The target was a DUF465 domain-containing protein from Duganella.

Target sequence: MNKLHRMYVKARIALVHWELRRLEAHRRRTVAEFMLAVDDGRHTAQELHFMRGQYIARRKAELENTLRQLKKELQ

Starting binder: SKKIRKKIAKVLDKLLKVFKKMAKVADSEDDDEEFAKLKKEVIELFEELFELLDELDDDGDDDDDGEEFKEEISSKLEAYSEFFEIAEADDDD

Predicted structure:
């Protein structure tokens, strides 16, 4: 693998890390909003925040798989 | 060859600008659409860079100068990647 392709892969790795940081921030907010909805007895809001948390978890797993594959290309 | 190298320099300048914008947007939860737009732009600029490098290789007999130019490009991109605090993947990992 030449140096230019390696730099492209490194850039993609950085993009994945940035997206994972954004998802973690969204996860923390979603958990906080779920807990407030539980305290307030708002069942529709509880369902919406739970579904968002499931989406975030699924997307995180996809990004972590992508990250492993990209790091493997650098080897 | 000179015209293609100027186009490559412009692509590298655009990449730097996009990296700077992404670093600014990376910690903001409010700019998901802008983040996705910038991510696509980075990928497209790299694709354009590779196409221009293929054109440079097709253009003729400056292989010695061409290899030096490719090394210069790699050095610039490596310096640009220092904006990525998490772009630490290297050969030792």
């Amino acid at each position: 693998m030449n140096k230019l392709h390696r730099m492209y892969v490194k850039a993609r790795i950085a993009l994945v890390h940035w997206e994972l940081r954004r998802l973690e921030a969204h996860r923390r907010r979603t958990v906080a909003e779920f807990m407030l909805a539980v305290d307030d007895g708002r069942h529709t809001a509880q369902e919406l925040h739970f579904m968002r948390g499931q989406y975030i978890a699924r997307r995180k797993a996809e990004l972590e798989n992508t990250l492993r594959q990209l790091k493997k290309e650098l080897q | 060859s000179k015209k293609i190298r100027k186009k490559i320099a412009k692509v590298l300048d655009k990449l730097l600008k996009v990296f700077k914008k992404m670093a600014k947007v990376a910690d903001s939860e409010d700019d998901d659409e802008e983040f996705a737009k910038l991510k696509k732009e980075v990928i497209e600029l790299f694709e354009e860079l590779f196409e221009l490098l293929d054109e440079l290789d097709d253009d003729g007999d400056d292989d010695d100068d061409g290899e030096e130019f490719k090394e210069e490009i790699s050095s610039k991109l490596e310096a640009y990647s220092e904006f990525f605090e998490i772009a630490e993947a290297d050969d030792d990992d």

All structures and binding outcomes here were computed, and none was measured.

## Mutant 1

The first mutant combined V42P, F50Y and E78R. The binder's Phe50 had packed against the target's Leu4 and Tyr8, while its Val42 and Glu78 only grazed target Leu15 and Met7. The mutant was predicted to perform far worse than the starting binder, which remained the working design. No reliable pose emerged. Proline lacks the backbone NH that a helix needs, so V42P may have disrupted the binder's second helix, though it was not tested alone.

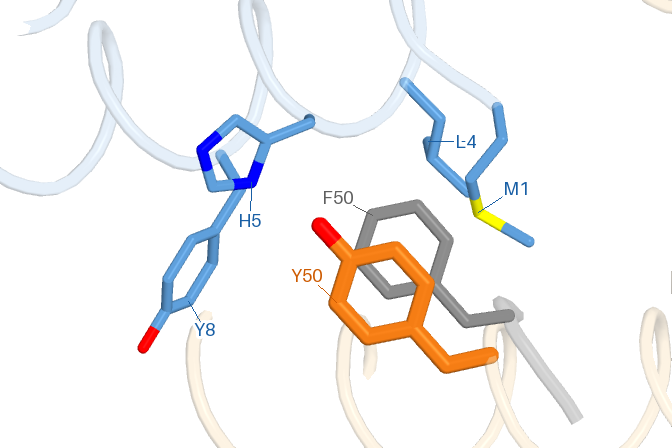
F50Y near target Leu4, His5 and Tyr8, with the old side chain gray, the new one orange and target residues blue. These views use one predicted model apiece and draw its polar contacts as dashes; only those that persist from model to model count as bonds in the text.

## Mutant 2

Next came F46L, E71D and E78H. Binder Phe46 had rested on target Tyr8 and Ala11, binder Glu71 had formed a salt bridge with target Lys3, and binder Glu78 had brushed target Met7. In the prediction, these swaps seemed to hurt. The complex was too uncertain to interpret, but leucine offers less packing surface than phenylalanine and aspartate has less reach than glutamate.

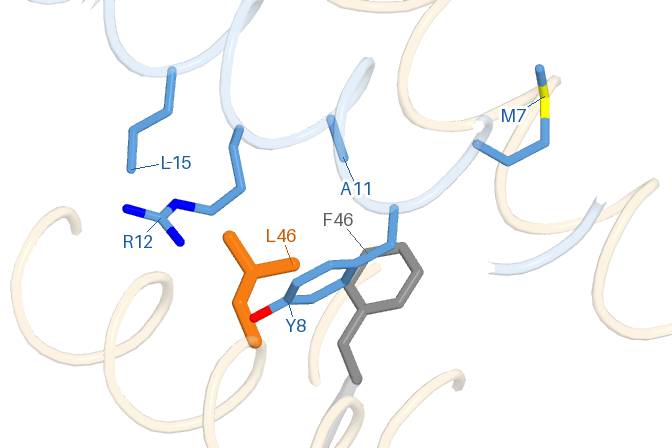
F46L beside target Met7, Tyr8, Ala11, Arg12 and Leu15.

## Mutant 3

E29P replaced a binder glutamate that lay against the target's Ala25 and His26 and paired with its Arg29. F35T replaced a ring packed on target Trp18, Glu19 and Arg22. Predicted binding deteriorated sharply, with no dependable placement of the binder. Losing a charge pair and a broad packing surface together was a plausible cause.

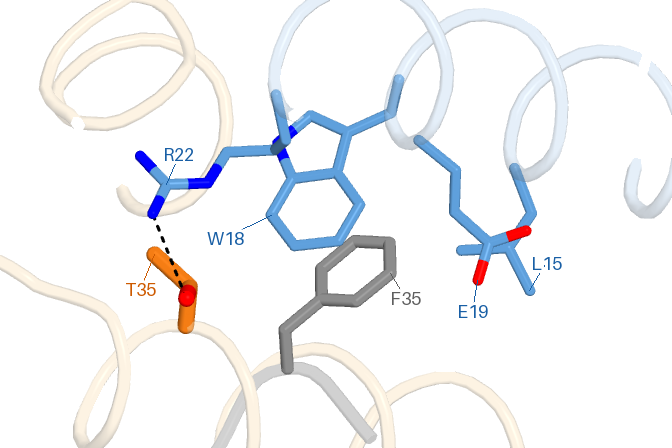
F35T among target Leu15, Trp18, Glu19 and Arg22.

## Mutant 4

This mutant carried V25I, D31S and F46P. The binder's Val25 and Asp31 had both made backbone hydrogen bonds to target Arg22, and its Phe46 had covered target Tyr8 and Ala11. The model expected binding to fall and could not settle on a pose. F46P was a natural suspect, since it both removed a ring and put proline inside a helix.

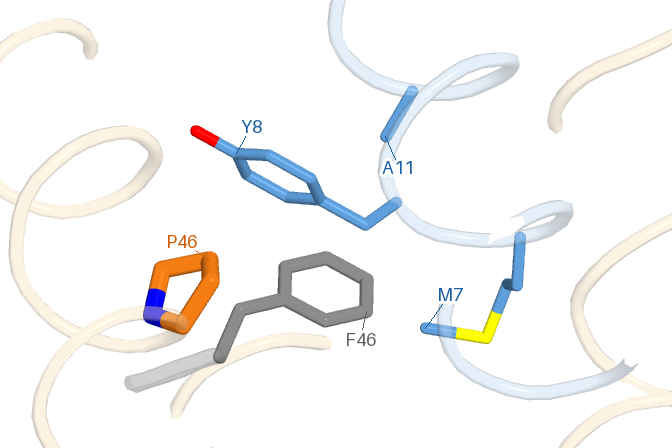
F46P opposite target Met7, Tyr8 and Ala11.

## Mutant 5

F35K, K39H and I86N were tried together. Binder Phe35 had sat on target Trp18, Glu19 and Arg22. Binder Lys39 had paired with target Glu19, near the like charge of target Arg59, and binder Ile86 had no lasting contact. The swaps likely made a much looser binder, by prediction, and gave no trustworthy pose. A lysine at binder position 35 may have been repelled by target Arg22, while histidine, mostly neutral, would poorly replace the salt bridge.

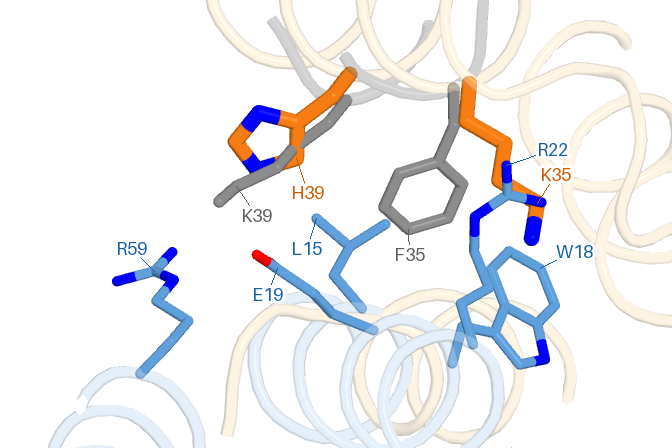
K39H and F35K, laid onto the earlier design's pose, with target Leu15, Trp18, Glu19, Arg22 and Arg59.

## Mutant 6

The swaps were A36E, F50I and S74L. In the binder, Ala36 had no regular partner, Phe50 leaned on the target's Leu4 and Tyr8, and Ser74 touched the target's Lys3. The mutant was predicted to outperform the working design and took its place.

Binder Ile50 kept both contacts, so that site did not require a ring, and binder Leu74 now met target Leu4. The binder's Ile43 gained packing on target Leu15, its Phe46 reached target Met7, and its Glu47 hydrogen-bonded to target Tyr8. Better hydrophobic packing probably outweighed the new Glu36 sitting near the like-charged target Glu19.

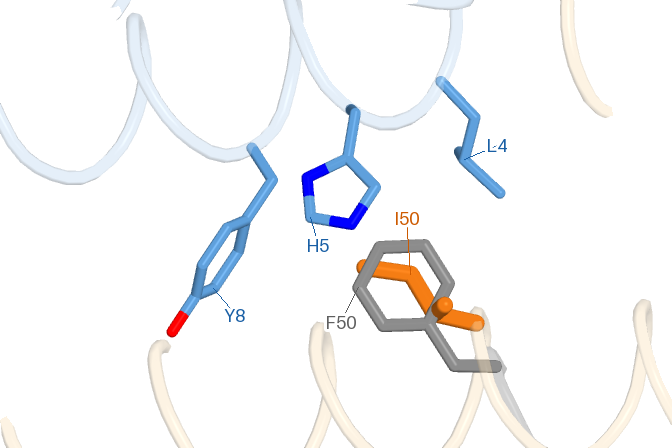
F50I next to target Leu4, His5 and Tyr8.

## Mutant 7

L53V shortened a binder residue that only skimmed target Leu4, and I86N changed one with no persistent target contact. The pair seemed to help predicted binding, and both joined the working design.

Binder Val53 packed on target Leu4, while binder Asn86 still had no steady partner. The binder's Leu74 added contact with target Lys3, its Glu78 lost a salt bridge to that lysine, and its Ala87 made a backbone hydrogen bond to target Arg21. The smaller valine may have let the helices sit closer, although neither swap was isolated.

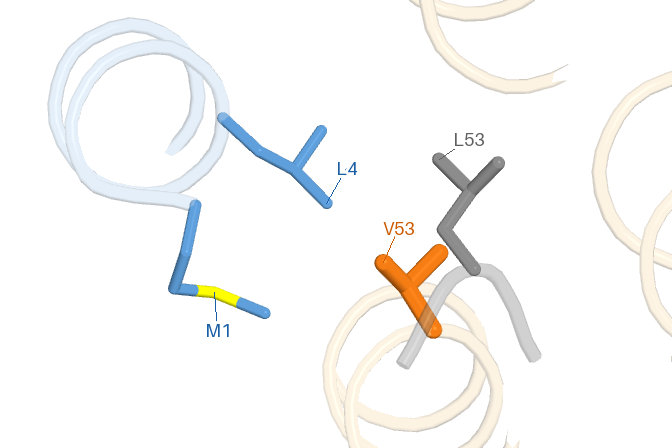
L53V near target Met1 and Leu4.

## Mutant 8

This mutant held A26V, F35Y and F46L. Binder Ala26 had touched target Trp18, and binder Phe35 had spanned target Trp18, Glu19 and Arg22. Binder Phe46 by now covered target Leu4, Met7, Tyr8 and Ala11. Computed binding dropped far below that of the working design.

Binder Val26 added contacts with target Arg22, and binder Tyr35 hydrogen-bonded to target Glu19 but left Trp18. Binder Leu46 kept only target Tyr8 and Ala11, and the binder's Lys39 and Ile43 came off target Leu15. The new polar contacts apparently could not repay the lost packing.

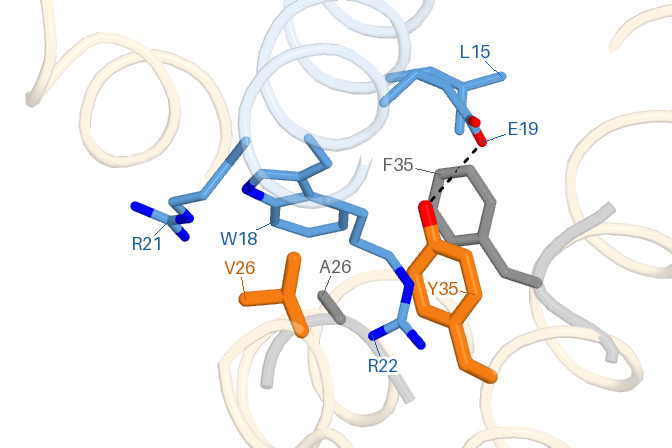
F35Y and A26V around target Leu15, Trp18, Glu19, Arg21 and Arg22.

## Mutant 9

E29P was paired with K39F. Binder Glu29 had contacted target Ala25 and bridged to Arg29. Binder Lys39 had lain on target Leu15 and bridged to Glu19, close to Arg59. The model expected binding to fall steeply.

The binder shifted, its Phe39 landing on target Ala14 and Leu15 and its Pro29 finding no stable partner. Its Met22 and Ala26 left target Trp18, and its Val25 lost the hydrogen bond to target Arg22. That loss of anchoring in this pose may have been the cost, and it could not be assigned to either swap.

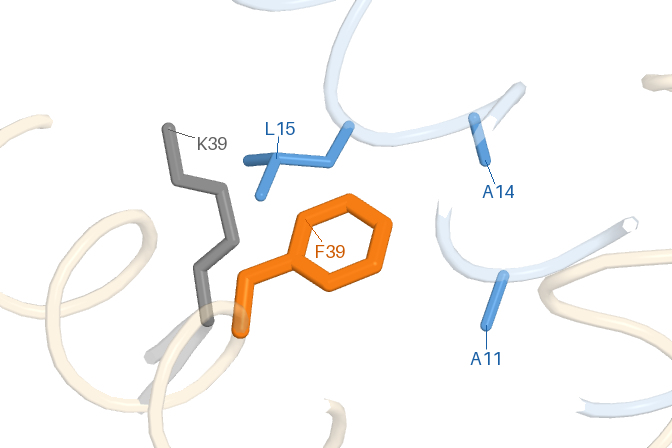
K39F, with the old binder laid onto the new pose, by target Ala11, Ala14 and Leu15.

## Mutant 10

Here the swaps were E29D, E67G and F84L. Binder Glu29 had met target Ala25 and Arg29, binder Glu67 had no consistent contact, and binder Phe84 had packed on target Ala14 and Trp18. The predicted result was a looser binder. Its Asp29 no longer formed the salt bridge, and its Leu84 kept target Ala14 but lost Trp18. Both side chains were probably too short, and glycine may also have weakened the third helix.

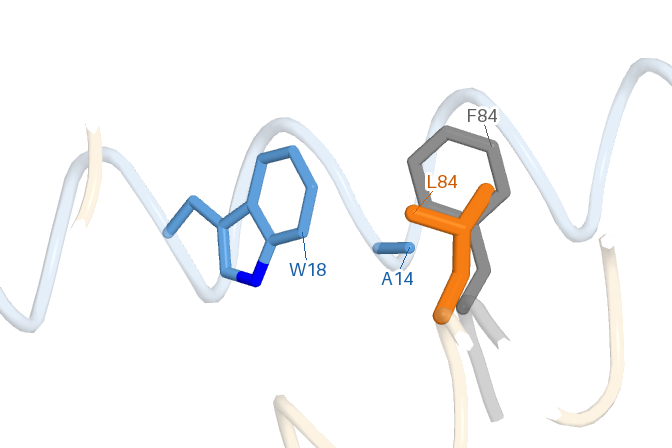
F84L facing target Ala14 and Trp18.

## Mutant 11

F46L came with E88P and A89T. Binder Phe46 had contacted target Leu4, Met7, Tyr8 and Ala11. In the binder's tail, Glu88 had lain on target Ala14 and His17, and Ala89 had no fixed partner. The mutant was predicted to underperform the working design by a wide margin.

Binder Leu46 held only target Tyr8. The tail's Pro88 moved onto target Arg21, its Thr89 grazed target His17, and its Ala87 lost the hydrogen bond to target Arg21. Thinner packing at binder position 46 fitted the earlier leucine mutants, though the tail may have contributed.

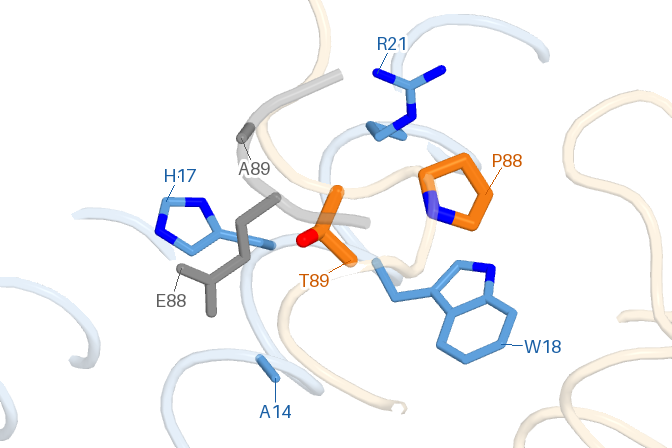
E88P and A89T, with the old binder laid onto the new pose, near target Ala14, His17, Trp18 and Arg21.

## Mutant 12

M22I, F35D and L77Y altered three packing residues of the binder. Met22 had touched the target's Leu15 and Trp18, Phe35 the target's Trp18, Glu19 and Arg22, and Leu77 the target's Met7. The changes seemed to hurt predicted binding badly, leaving no credible pose. An aspartate in place of the ring, close to the acidic target Glu19, was one likely liability.

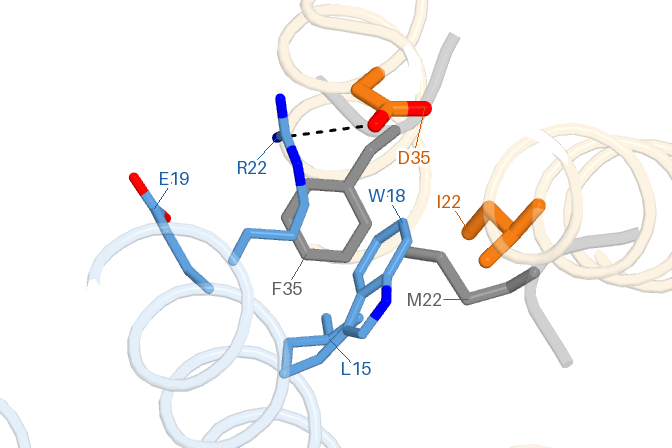
F35D and M22I by target Leu15, Trp18, Glu19 and Arg22.

## Mutant 13

This mutant combined V25E, D32N and I50Q. Binder Val25 had made a backbone hydrogen bond to target Arg22, binder Asp32 had bridged to that arginine and hydrogen-bonded to target His26, and binder Ile50 had packed on target Leu4 and Tyr8. Modelled binding deteriorated greatly.

The binder's Glu25 and Asn32 hardly reached target Arg22, and its Gln50 kept target Leu4 but not Tyr8. The neighboring binder loop found new backbone hydrogen bonds, but these apparently did not offset losing a charge pair and hydrophobic cover.

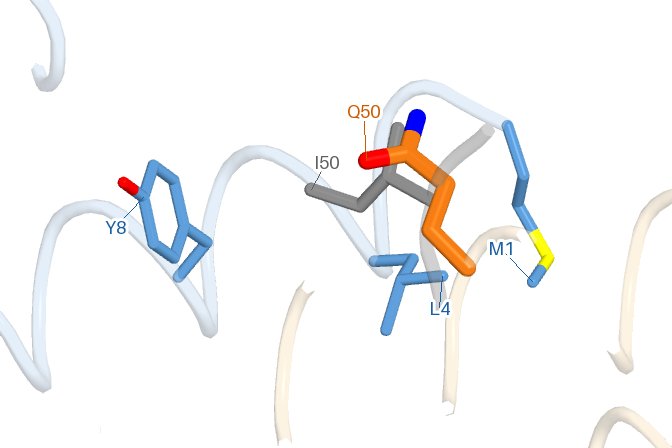
I50Q alongside target Met1, Leu4 and Tyr8.

## Mutant 14

E29P and D90P put prolines into two binder loops. Glu29 had contacted the target's Ala25 and Arg29, whereas Asp90 had no sustained contact. The model expected binding to fall. Binder Pro29 stayed on target Ala25 without the salt bridge, and binder Pro90 just brushed target His17. The missing charge pair was the simplest explanation, in line with the other swaps at position 29.

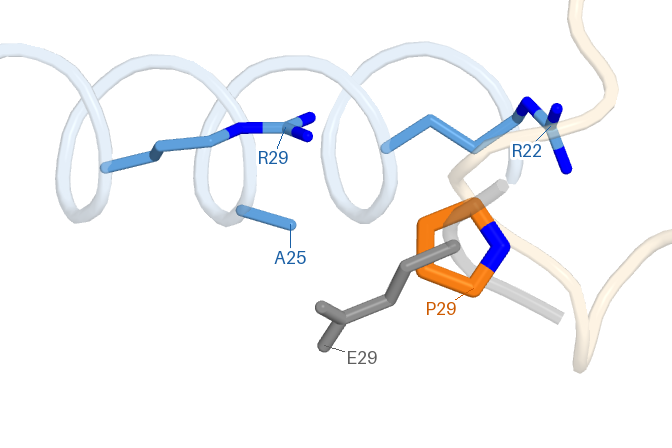
E29P close to target Arg22, Ala25 and Arg29.

## Mutant 15

Next were A23I, E36I and F46E. Binder Ala23 had grazed target Trp18, binder Glu36 had sat near the like charge of target Glu19, and binder Phe46 had covered target Leu4, Met7, Tyr8 and Ala11. The mutant was predicted to be a far looser binder, and its pose was unresolved. Burying a glutamate in that hydrophobic patch would probably cost more than relieving the charge repulsion could return.

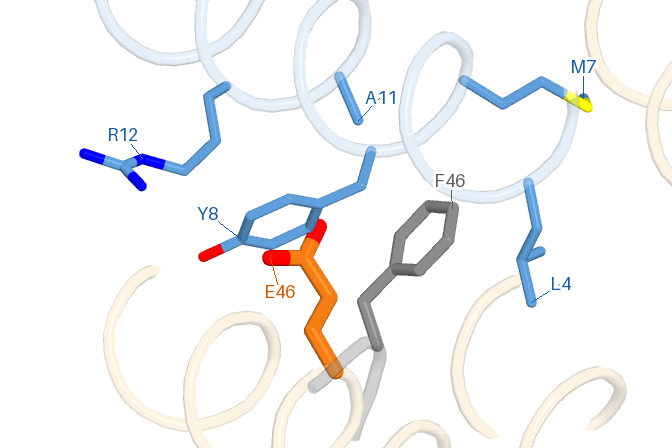
F46E, laid onto the earlier design's pose, with target Leu4, Met7, Tyr8, Ala11 and Arg12.

## Mutant 16

The swaps were F35R, K39M and D91N. Binder Phe35 had packed on target Trp18, Glu19 and Arg22, binder Lys39 had touched target Leu15 and paired with Glu19, and binder Asp91 had paired with target Arg21. The mutant was predicted to perform far below the working design.

The binder moved, its Arg35 keeping only target Trp18, its Met39 only target Leu15, and its Asn91 no steady contact. Its Val25 and Asp31 lost their hydrogen bonds to target Arg22, although its Glu36 gained a salt bridge there. Placing one arginine near another may have encouraged the shift.

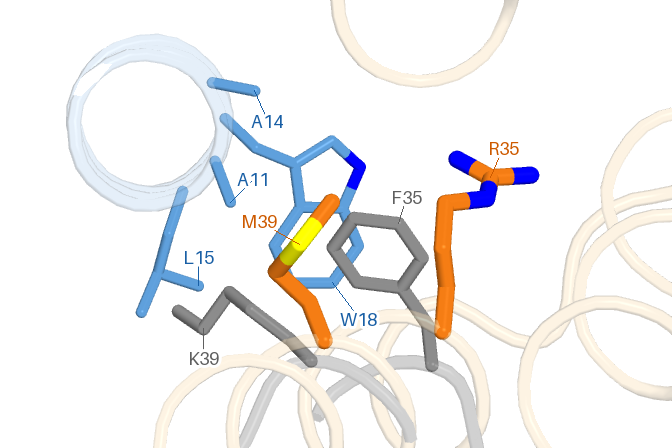
K39M and F35R, with the old binder laid onto the new pose, near target Ala11, Ala14, Leu15 and Trp18.

## Mutant 17

D32S, F46Y and V53Y came together. Binder Asp32 had held target Arg22 and His26, binder Phe46 had spanned target Leu4, Met7, Tyr8 and Ala11, and binder Val53 had touched target Leu4. The swaps seemed to do heavy harm to predicted binding.

Binder Ser32 scarcely touched target Arg22, and binder Tyr46 kept only target Tyr8 and Ala11. Binder Tyr53 stayed on target Leu4, while binder Ile43 left target Leu15. The lost salt bridge and the bulkier side chains could each have contributed.

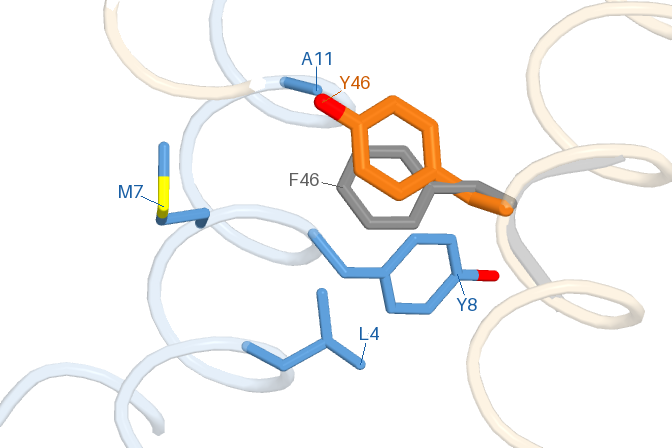
F46Y against target Leu4, Met7, Tyr8 and Ala11.

## Mutant 18

This mutant carried E47S, E85D and A87S. Binder Glu47 had packed on and hydrogen-bonded to target Tyr8, binder Glu85 had bridged to target Lys10, and binder Ala87 had contacted target Trp18 and Arg21. Predicted binding held about steady, and the working design stayed unchanged. Binder Ser47 preserved the hydrogen bond, binder Asp85 lost its partner, and binder Ser87 moved to target Ile13. The lost contacts were probably peripheral in this pose.

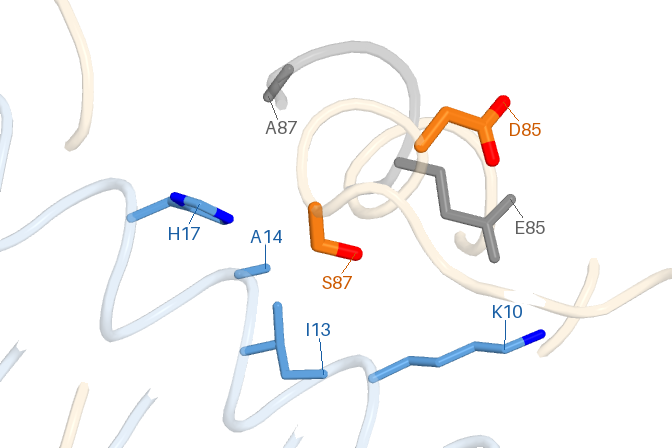
A87S and E85D, with the old binder laid onto the new pose, by target Lys10, Ile13, Ala14 and His17.

## Mutant 19

K39F was combined with E88P and A89T. Binder Lys39 had touched target Leu15 and bridged to Glu19, near the like charge of Arg59. Binder Glu88 had rested on target Ala14 and His17, and binder Ala89 had no steady partner. The model expected binding to rise greatly, and all three swaps entered the working design.

The pose shifted, and binder Phe39 settled among target Leu15, Val16, Glu19 and Leu63. Binder Pro88 made a backbone hydrogen bond to target Trp18, and binder Thr89 packed on target Arg21 and Arg22. The binder's Asp30 and Asp32 now reached target Arg52 and Tyr55, and its Glu36 left target Glu19 to pair with Arg59.

Engaging this further stretch of target helix probably explained the gain. Each swap had appeared in a mutant predicted to be much worse, but alongside E29P or F46L. The benefit may therefore have needed the three together, or needed binder Glu29 and Phe46 intact.

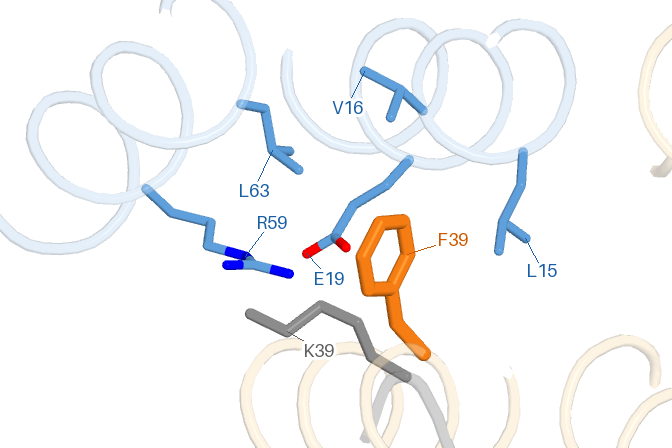
K39F, with the old binder laid onto the new pose, among target Leu15, Val16, Glu19, Arg59 and Leu63.

## What the target wants from a binder

Mutant 19 was the best design overall, with a confidently modelled interface and predicted binding far better than at the start. It carried A36E, K39F, F50I, L53V, S74L, I86N, E88P and A89T.

Final binder: SKKIRKKIAKVLDKLLKVFKKMAKVADSEDDDEEFEKLFKEVIELFEELIELVDELDDDGDDDDDGEEFKEEILSKLEAYSEFFENAPTDDDD

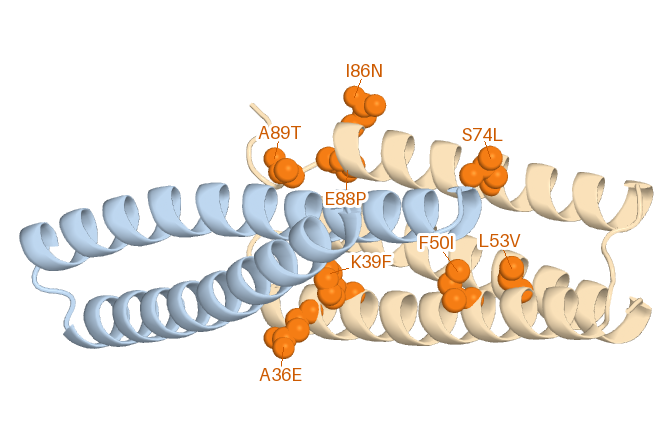
The final complex, with the target pale blue, the binder pale orange and side chains that differ from the start as orange spheres.

The predictions favored hydrophobic cover along the target helix from Leu4 to Trp18. Phenylalanine suited binder position 35 over target Trp18, Glu19 and Arg22, position 46 over target Tyr8, and position 84 over target Ala14 and Trp18. Every mutant that replaced one of these rings fared worse, though always with other swaps present. Aliphatic side chains at binder positions 50, 53 and 74 suited the end around target Leu4. Phenylalanine at binder position 39 suited the patch of target Leu15, Val16 and Leu63, but was favored only together with the tail's Pro88 and Thr89.

Beside that surface, the predictions favored acids facing the target's arginines: binder Glu29 at target Arg29 and binder Asp32 at target Arg22, joined in the final pose by binder Asp30 and Glu36 at target Arg52 and Arg59. They argued against shortening or neutralizing binder Glu29, neutralizing binder Asp32, putting proline in the second helix, and placing charged, polar or smaller side chains where the binder's rings covered the target.